# Reviewing mutations in a nanobody against a bacterial DUF4258 protein

The nanobody in this review covered a mixed surface on a bacterial DUF4258 domain-containing protein: an acidic loop, a run of largely hydrophobic strand residues, and a histidine and an arginine nearby. All structures and effects on binding described here came from computational prediction, not from laboratory measurement.

Target sequence: MRKYVLSSHAKTVITERSIKTEWLEQVFAKPDKLDADPDDPDLKHAFGRIAEHGNRVLRVVYNDSVRPIMIVTVYFDRGMRNKP

Starting nanobody sequence: QVQLVESGGGLVQAGGSLRLSCAASGSISDHYAMGWYRQAPGKERELVAAIYSGGTTKYADSVKGRFTISRDNAKNTVYLQMNSLKPEDTAVYYCNFRPFIFTPDGIYSDDYWGKGTPVTVSS

In silico complex, binder last:
Amino acid sequence: MRKYVLSSHAKTVITERSIKTEWLEQVFAKPDKLDADPDDPDLKHAFGRIAEHGNRVLRVVYNDSVRPIMIVTVYFDRGMRNKP
Amino acid sequence: QVQLVESGGGLVQAGGSLRLSCAASGSISDHYAMGWYRQAPGKERELVAAIYSGGTTKYADSVKGRFTISRDNAKNTVYLQMNSLKPEDTAVYYCNFRPFIFTPDGIYSDDYWGKGTPVTVSS
């Protein structure tokens, strides 16, 4: 798994929404889907289903153009809730 | 709640150089892109150069090798060094600031534009 750091915002959201580190790392390391940000080539969007949390999709947004990689935000994606 | 202040435009002879500056102030996010667009009379506004949140740059083909974009993150300021200027570079140059806003429900961005700074390159 690639080394990463959390932005101040990401740290806050992870705490406030009780996002487990295991979920974050699962999605970051082995995403179900990986997209480039349409407007910023430095950002990537990783998506992954979290079985132990109602099969909800966790989205990890990170900056892939800095080292260590910076995770800028993490949240459960409403748009992916019911996908196949 | 973002203001953009552009400077550095003017009249210059072909082959000359200018350095444009754009300072962003107000409610500045931690993650943003900045860039320069230009619009000549009778033409559509076009991208000249952009610098993205992680430092990746992009240039229009017509300016590659002649123009350089750079950023001072401490001052939230972007610069465009324009060398080997041609009459075809004559345009109003607009600063663009695009903050990324991350919410619990998604991501969106907005565009902020400067008033424009005229650049005239005489032959």
């Amino acid at each position: 798994m690639r080394k990463y750091v959390l932005s101040s915002h990401a740290k806050t959201v992870i705490t406030e929404r009780s996002i487990k580190t295991e979920w974050l790392e699962q999605v970051f390391a082995k995403p179900d889907k990986l997209d480039a940000d349409p407007d910023d080539p430095d950002l990537k969007h990783a998506f992954g289903r979290i079985a132990e949390h109602g099969n909800r999709v966790l989205r990890v947004v990170y900056n892939d153009s800095v080292r260590p990689i910076m995770i800028v935000t993490v949240y459960f994606d409403r748009g992916m809730r019911n996908k196949p | 709640q973002v203001q953009l202040v552009e400077s550095g435009g003017g009249l210059v002879q072909a082959g000359g150089s200018l350095r444009l500056s754009c300072a962003a102030s107000g409610s500045i996010s931690d993650h943003y892109a900045m860039g320069w667009y230009r619009q000549a009379p009778g033409k559509e506004r076009e991208l000249v150069a952009a610098i993205y949140s992680g430092g990746t740059t992009k240039y229009a083909d017509s300016v590659k090798g002649r123009f350089t974009i750079s950023r001072d993150n401490a001052k939230n300021t972007v610069y465009l060094q324009m060398n080997s200027l041609k009459p075809e570079d004559t345009a109003v140059y607009y600063c663009n600031f695009r903050p990324f806003i991350f919410t619990p429900d998604g991501i969106y961005s907005d565009d902020y534009w400067g008033k424009g700074t005229p650049v005239t390159v005489s032959s």

Residues are numbered sequentially along each chain, not by an antibody scheme. In the starting model, the binder's CDR2 (Y52 to T56) lay along the target's loop at D40, P41 and D42, while H31 in CDR1 rested on the target's V72. In CDR3, F100 met the target's D40 and L43, F102 met H9, V72 and T73, I107 met V61 and Y75, and D105 formed a salt bridge with R78.

Each step mutated the parent sequence, meaning the best design up to that point, and was compared with it. All mutations are in the binder.

## Step 1: H31F and T56L

Predicted binding fell after H31F and T56L. In the parent, H31 packed on the target's V72, while T56 lay against P41 and hydrogen-bonded to D42 through both backbone and side chain. The variant could not be placed with confidence, so its contacts were unknown. Leucine lacks the hydroxyl that suited D42, a plausible cost, but the two mutations could not be separated. Both were dropped.

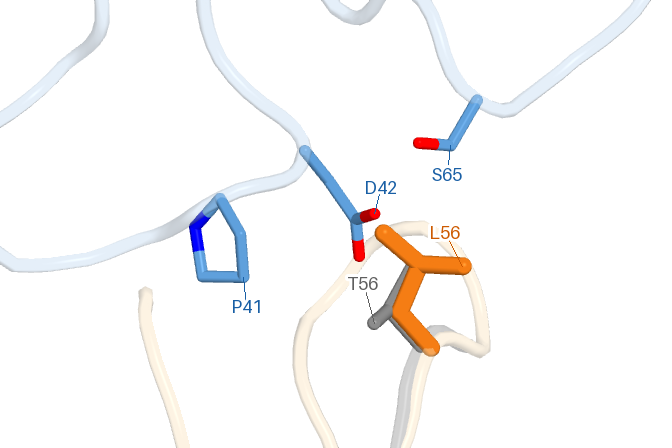
T56L near the target's P41, D42 and S65, with the variant laid onto the earlier pose; in close-ups the old side chain is gray, the new one orange and target residues blue. Each close-up shows one of several predicted models, with close polar atoms joined by dashes; the discussion ignores those that don't recur across predictions.

## Step 2: Y52L

Y52L was predicted to make the binder less potent than the parent. The tyrosine had packed on the target's D40 and P41, and the leucine variant gave no reliable pose. Aromatic rings stack well against proline, and a smaller, branched side chain probably could not supply the same flat face. Y52 stayed.

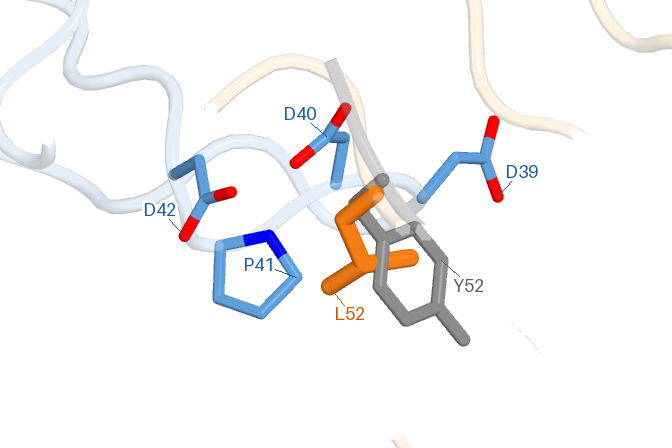
Y52L beside the target's loop from D39 to D42.

## Step 3: S53H and I107V

S53H with I107V gave a binder computed to be inferior to the parent. S53 had hydrogen-bonded to the target's D40 through its backbone and hydroxyl, and I107 had packed on V61 and Y75. No dependable pose emerged. Histidine may have been too bulky for the serine's place, and valine offered less hydrophobic surface, but either could have been responsible. Neither was kept.

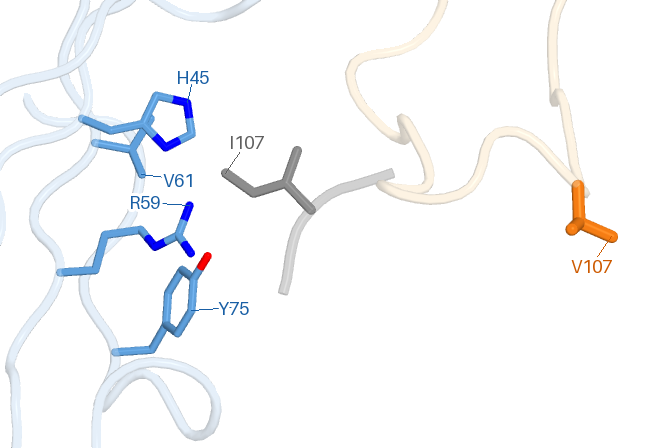
I107V near the target's H45, R59, V61 and Y75, with the variant laid onto the earlier pose.

## Step 4: R98E

In the model, R98E left the binder worse at binding the target. R98, in CDR3, had only grazed the target's D39, and the variant's placement was uncertain. Charges act beyond direct contact, so an arginine may have complemented the acidic loop where a glutamate repelled it. The mutation was discarded.

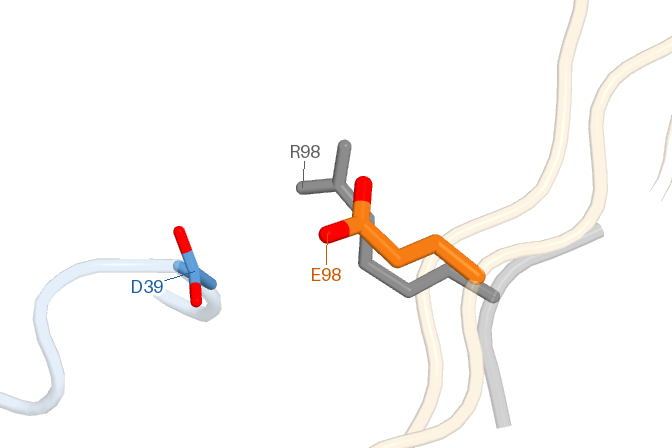
R98E near the target's D39, with the variant laid onto the earlier pose.

## Step 5: H31Y

With H31Y, the binder was expected to bind about as strongly as the parent. Tyrosine packed on the target's V72 as histidine had, and the binder's D105 gained a salt bridge with R17 without any clear benefit. Position 31 evidently had room for a larger ring, which hinted, without proving it, that T56L was the costlier mutation in step 1. The parent kept H31.

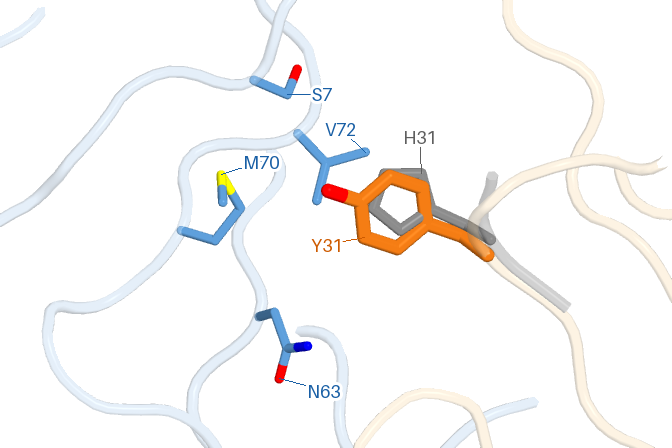
H31Y among the target's S7, N63, M70 and V72.

## Step 6: Y52K and T56Y

The combination of Y52K and T56Y was strongly affinity-reducing in the prediction. Both original residues had packed on the target's P41, with Y52 also touching D40 and T56 hydrogen-bonding to D42. The model found no convincing arrangement for the variant. Lysine might seem suited to an acidic loop, but the pair removed both a flat ring and a compact hydroxyl-bearing side chain, which may have mattered more than charge. Neither mutation went forward.

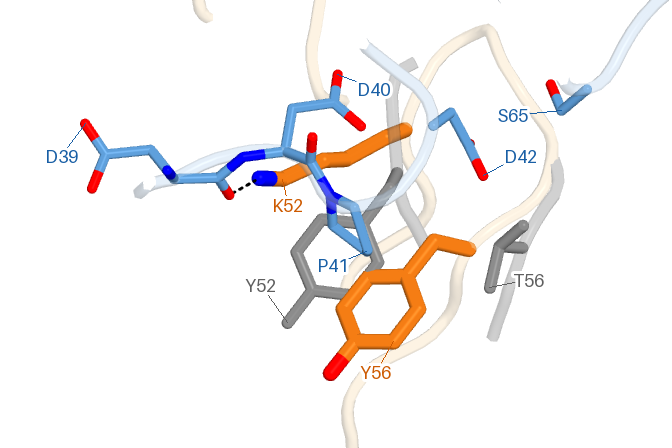
Y52K and T56Y near the target's D39 to D42 and S65.

## Step 7: S53A

Modelled binding was reduced after S53A. Alanine removed only the hydroxyl that had hydrogen-bonded to the target's D40, yet the pose was no longer trustworthy. Since added bulk could not be the cause, the hydroxyl itself appeared to matter. S53 was retained.

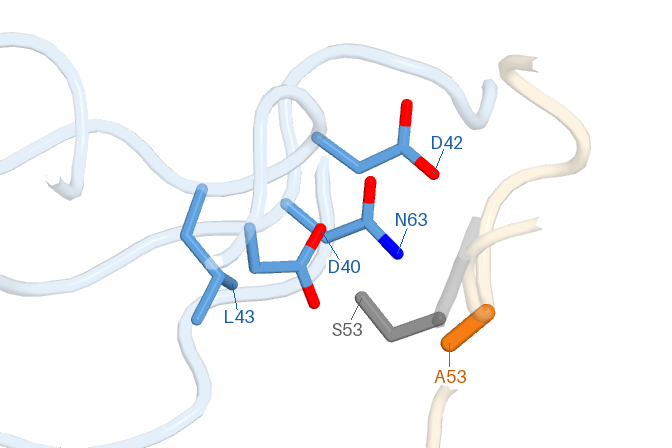
S53A near the target's D40, D42, L43 and N63.

## Step 8: Y52E

Y52E was predicted to render the binder far less potent than the parent. The ring that had covered the target's D40 and P41 was gone, and no pose could be assigned with confidence. Lost stacking could account for the decline in every variant at position 52, and glutamate probably added repulsion from D39, D40 and D42. The parent was unchanged.

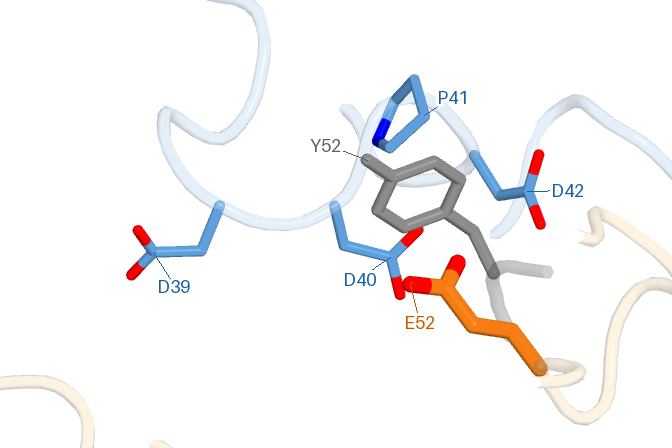
Y52E beside the target's D39, D40, P41 and D42.

## Step 9: S53N

In predicted binding, S53N made the binder inferior to the parent. Asparagine can donate hydrogen bonds, but the variant had no settled pose in which to confirm one with the target's D40. Together with the alanine and histidine variants, this suggested that the site needed serine's short reach as well as its polarity. The mutation was set aside.

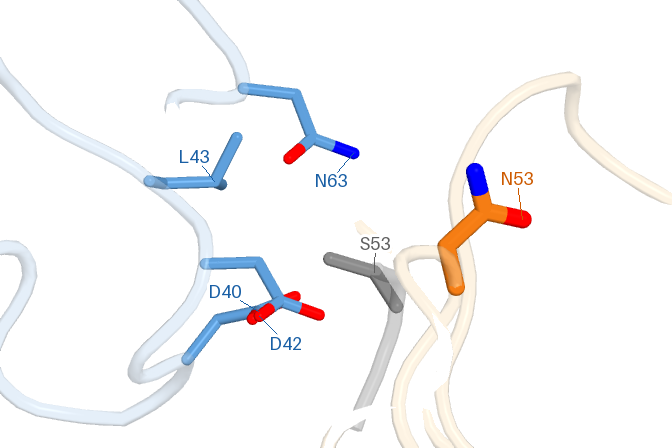
S53N near the target's D40, D42, L43 and N63.

## Step 10: R98Y

R98Y appeared to leave the binder much worse at binding in the model. The arginine's light touch on the target's D39 gave way to an unresolved pose. Both substitutions at position 98 removed a positive charge near the acidic loop, but charge did not explain why tyrosine fared worse than glutamate. R98 may also have supported the shape of CDR3, and it stayed.

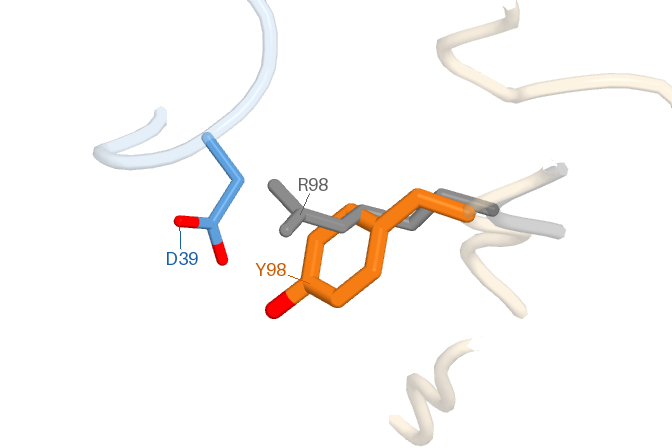
R98Y near the target's D39, with the variant laid onto the earlier pose.

## Step 11: I107Q

The I107Q variant was expected to bind about as strongly as the parent. Glutamine made no steady target contact, giving up the packing on V61 and Y75, and the pose shifted. The binder's S53 and G55 lost their hydrogen bonds to the target's D40 and D42, while its D30 gained packing on S7 and hydrogen bonds to S8. These changes may have offset each other, so the even result did not show that I107 was idle. The isoleucine remained.

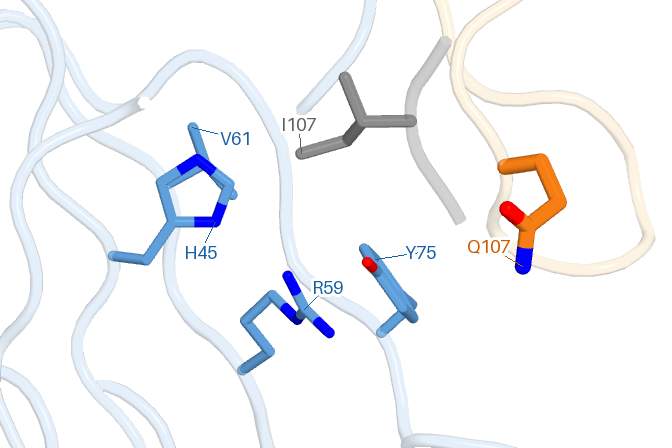
I107Q near the target's H45, R59, V61 and Y75.

## Step 12: S109T and D110V

S109T and D110V together came out as affinity-enhancing in the prediction. Position 109 brushed the target's D39 before and after, position 110 had no steady contact in either form, and the binder's I107 lost its packing on V61. The contacts therefore did not explain the gain. Removing a negative charge may have eased the approach to the acidic loop, or the β-branched residues may have steadied CDR3. Both mutations entered the parent sequence.

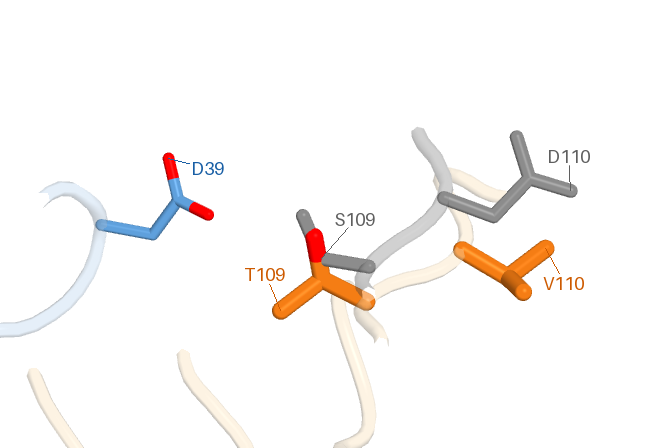
S109T and D110V, shown with the target's D39.

## Step 13: G54Q and F100N

Computed binding dropped sharply after G54Q and F100N. In CDR2, Q54 packed on the target's D42 where glycine had made a backbone hydrogen bond. In CDR3, N100 hydrogen-bonded to D40 but lacked the phenylalanine's packing on D37, D40 and L43.

The binder's S53 and G55 also lost their hydrogen bonds to the loop, although H31 gained packing on the target's N63. A side chain at position 54 may have distorted the CDR2 turn, and a polar residue at 100 probably suited L43 poorly. Their separate shares were unknown, and both were rejected.

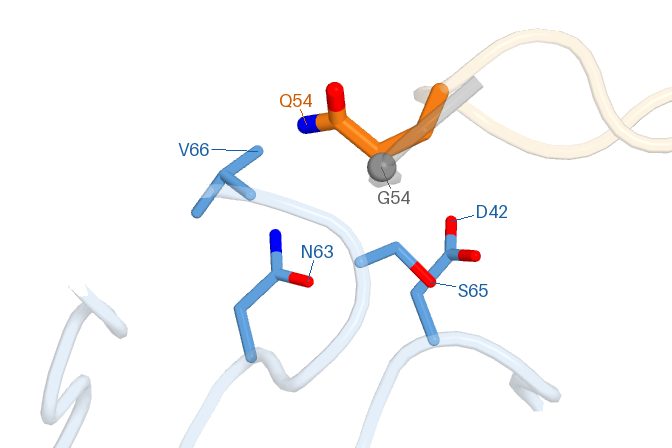
G54Q near the target's D42, N63, S65 and V66.

## Step 14: F100L

F100L was predicted to make the binder more potent than the parent. Leucine kept the packing on the target's L43 and gave up the contacts with D37 and D40. Elsewhere, the binder's S53 gained a hydrogen bond to N63, and I107 gained packing on H45. A smaller hydrophobic residue may have served L43 without crowding the aspartates, allowing its neighbours to settle closer. F100L was carried forward.

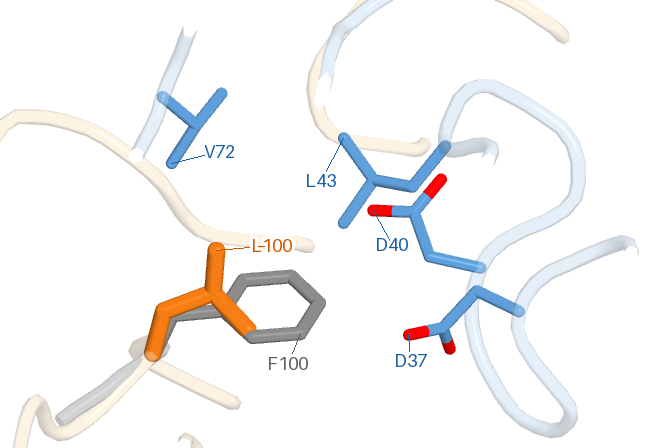
F100L among the target's D37, D40, L43 and V72.

## Step 15: G106W

G106W gave a binder modelled as inferior to the parent. Despite its size, tryptophan only skimmed the target's Y75, as glycine had. The binder's I107 gained a backbone hydrogen bond to Y75, so the contacts offered no reason for the decline. CDR3 may have needed glycine's backbone freedom here, and G106 was kept.

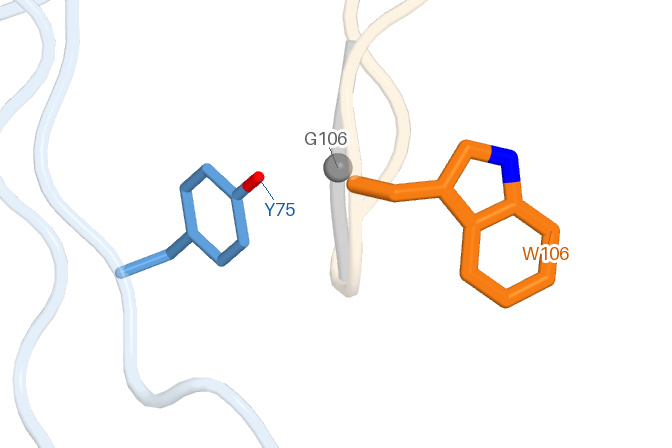
G106W beside the target's Y75.

## Step 16: F102A and D105I

In the model, F102A and D105I left the binder worse at binding the target. A102 still touched the target's H9 and T73 but no longer reached V72. I105 lost the aspartate's packing on R78 and only grazed R17, Y75 and R81. Losing a large hydrophobic ring and losing an acid among arginines were both plausible costs, though neither was tested alone. The pair was dropped.

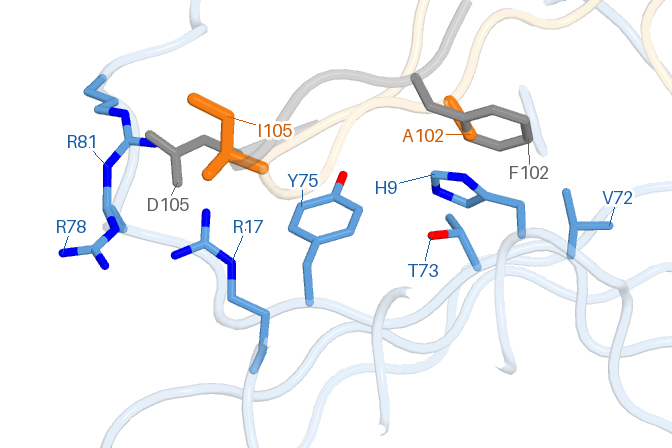
F102A and D105I near the target's H9, R17, V72, T73, Y75, R78 and R81.

## Step 17: P104V and D105N

With P104V and D105N, the binder was expected to bind about as well as the parent. Valine, like proline, made only glancing contact with the target's R17 and Y75. N105 gave up the packing on R78 for light contact with Y75, F76, R78 and R81. Unless the mutations compensated for each other, neither the proline nor the charge at 105 was essential, which pointed tentatively to F102A in step 16. The parent stood.

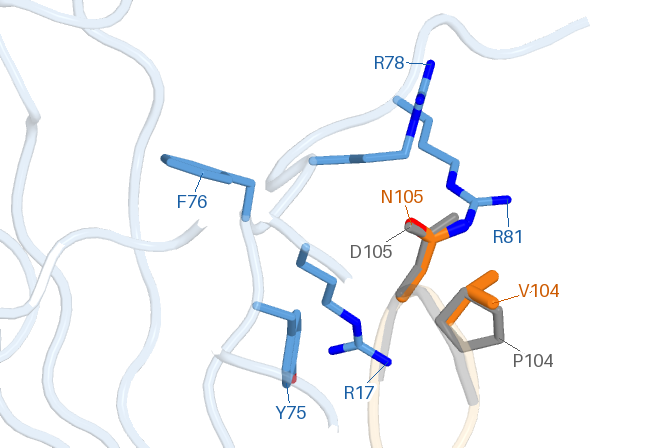
P104V and D105N near the target's R17, Y75, F76, R78 and R81.

## Step 18: A33S and P104D

A33S with P104D was affinity-enhancing in the prediction. Position 33, in CDR1, made no steady target contact as either residue. D104 formed a backbone hydrogen bond to the target's R17, which proline had scarcely touched, while the binder's T56 lost its packing on P41. Replacing proline may have let the backbone turn toward R17, with the negative charge favoring that approach. An indirect contribution from A33S could not be excluded, and both mutations were kept.

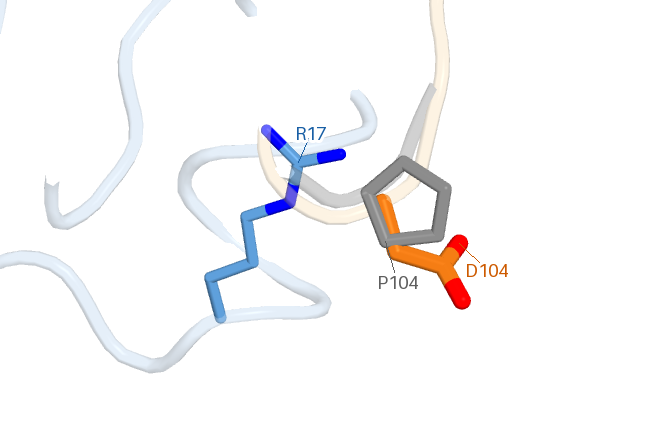
P104D beside the target's R17.

## The final design

The best design overall carried A33S, F100L, P104D, S109T and D110V. It was predicted to bind far better than the starting nanobody, with a confidently modelled interface.

Final nanobody sequence: QVQLVESGGGLVQAGGSLRLSCAASGSISDHYSMGWYRQAPGKERELVAAIYSGGTTKYADSVKGRFTISRDNAKNTVYLQMNSLKPEDTAVYYCNFRPLIFTDDGIYTVDYWGKGTPVTVSS

Its CDR2 sequence was unchanged and still held the target's acidic loop. In CDR3, the backbones of T103 and D104 hydrogen-bonded to the target's R17, D105 formed a salt bridge with R78, and I107 packed on H45 and V61.

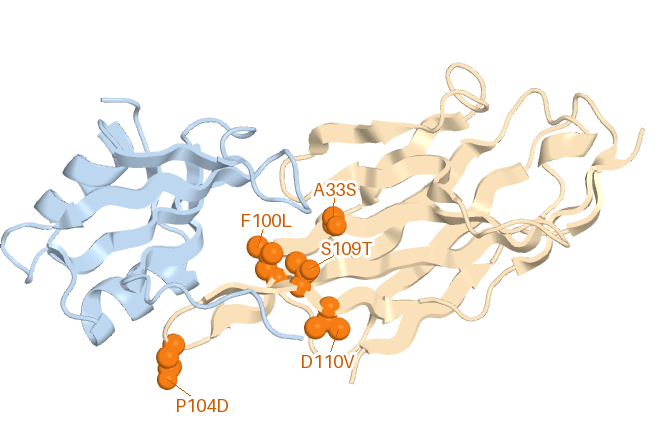
The whole final complex, with the target in pale blue, the binder in pale orange and the side chains that differ from the start as orange spheres.

## What this target wants from a binder

At the target's D40 to D42 loop, the predictions favored the original CDR2: an aromatic ring at 52 against P41, a serine at 53 for D40 and N63, and G54, G55 and T56 hydrogen-bonding to D42. The support was firmest for Y52 and S53, which were each mutated alone. Nearby, arginine at 98 was preferred despite its slight contact.

Over the target's strands, the models favored leucine at 100 against L43 and probably a large hydrophobic residue at 102 against H9, V72 and T73. Position 31 accepted histidine or tyrosine against V72. Isoleucine at 107 covered H45 and V61, though glutamine was tolerated with a shifted pose. Acidic residues at 104 and 105 suited the target's R17 and R78, but the charge at 105 seemed optional. S33, T109 and V110 belonged to favored pairs without a clear role at the interface.

The predictions argued against negative charge facing the acidic loop, against losing the ring at 52 or the serine at 53, and against tryptophan at 106. Less certainly, they disfavored larger side chains at 54 and 56 and a polar residue at 100.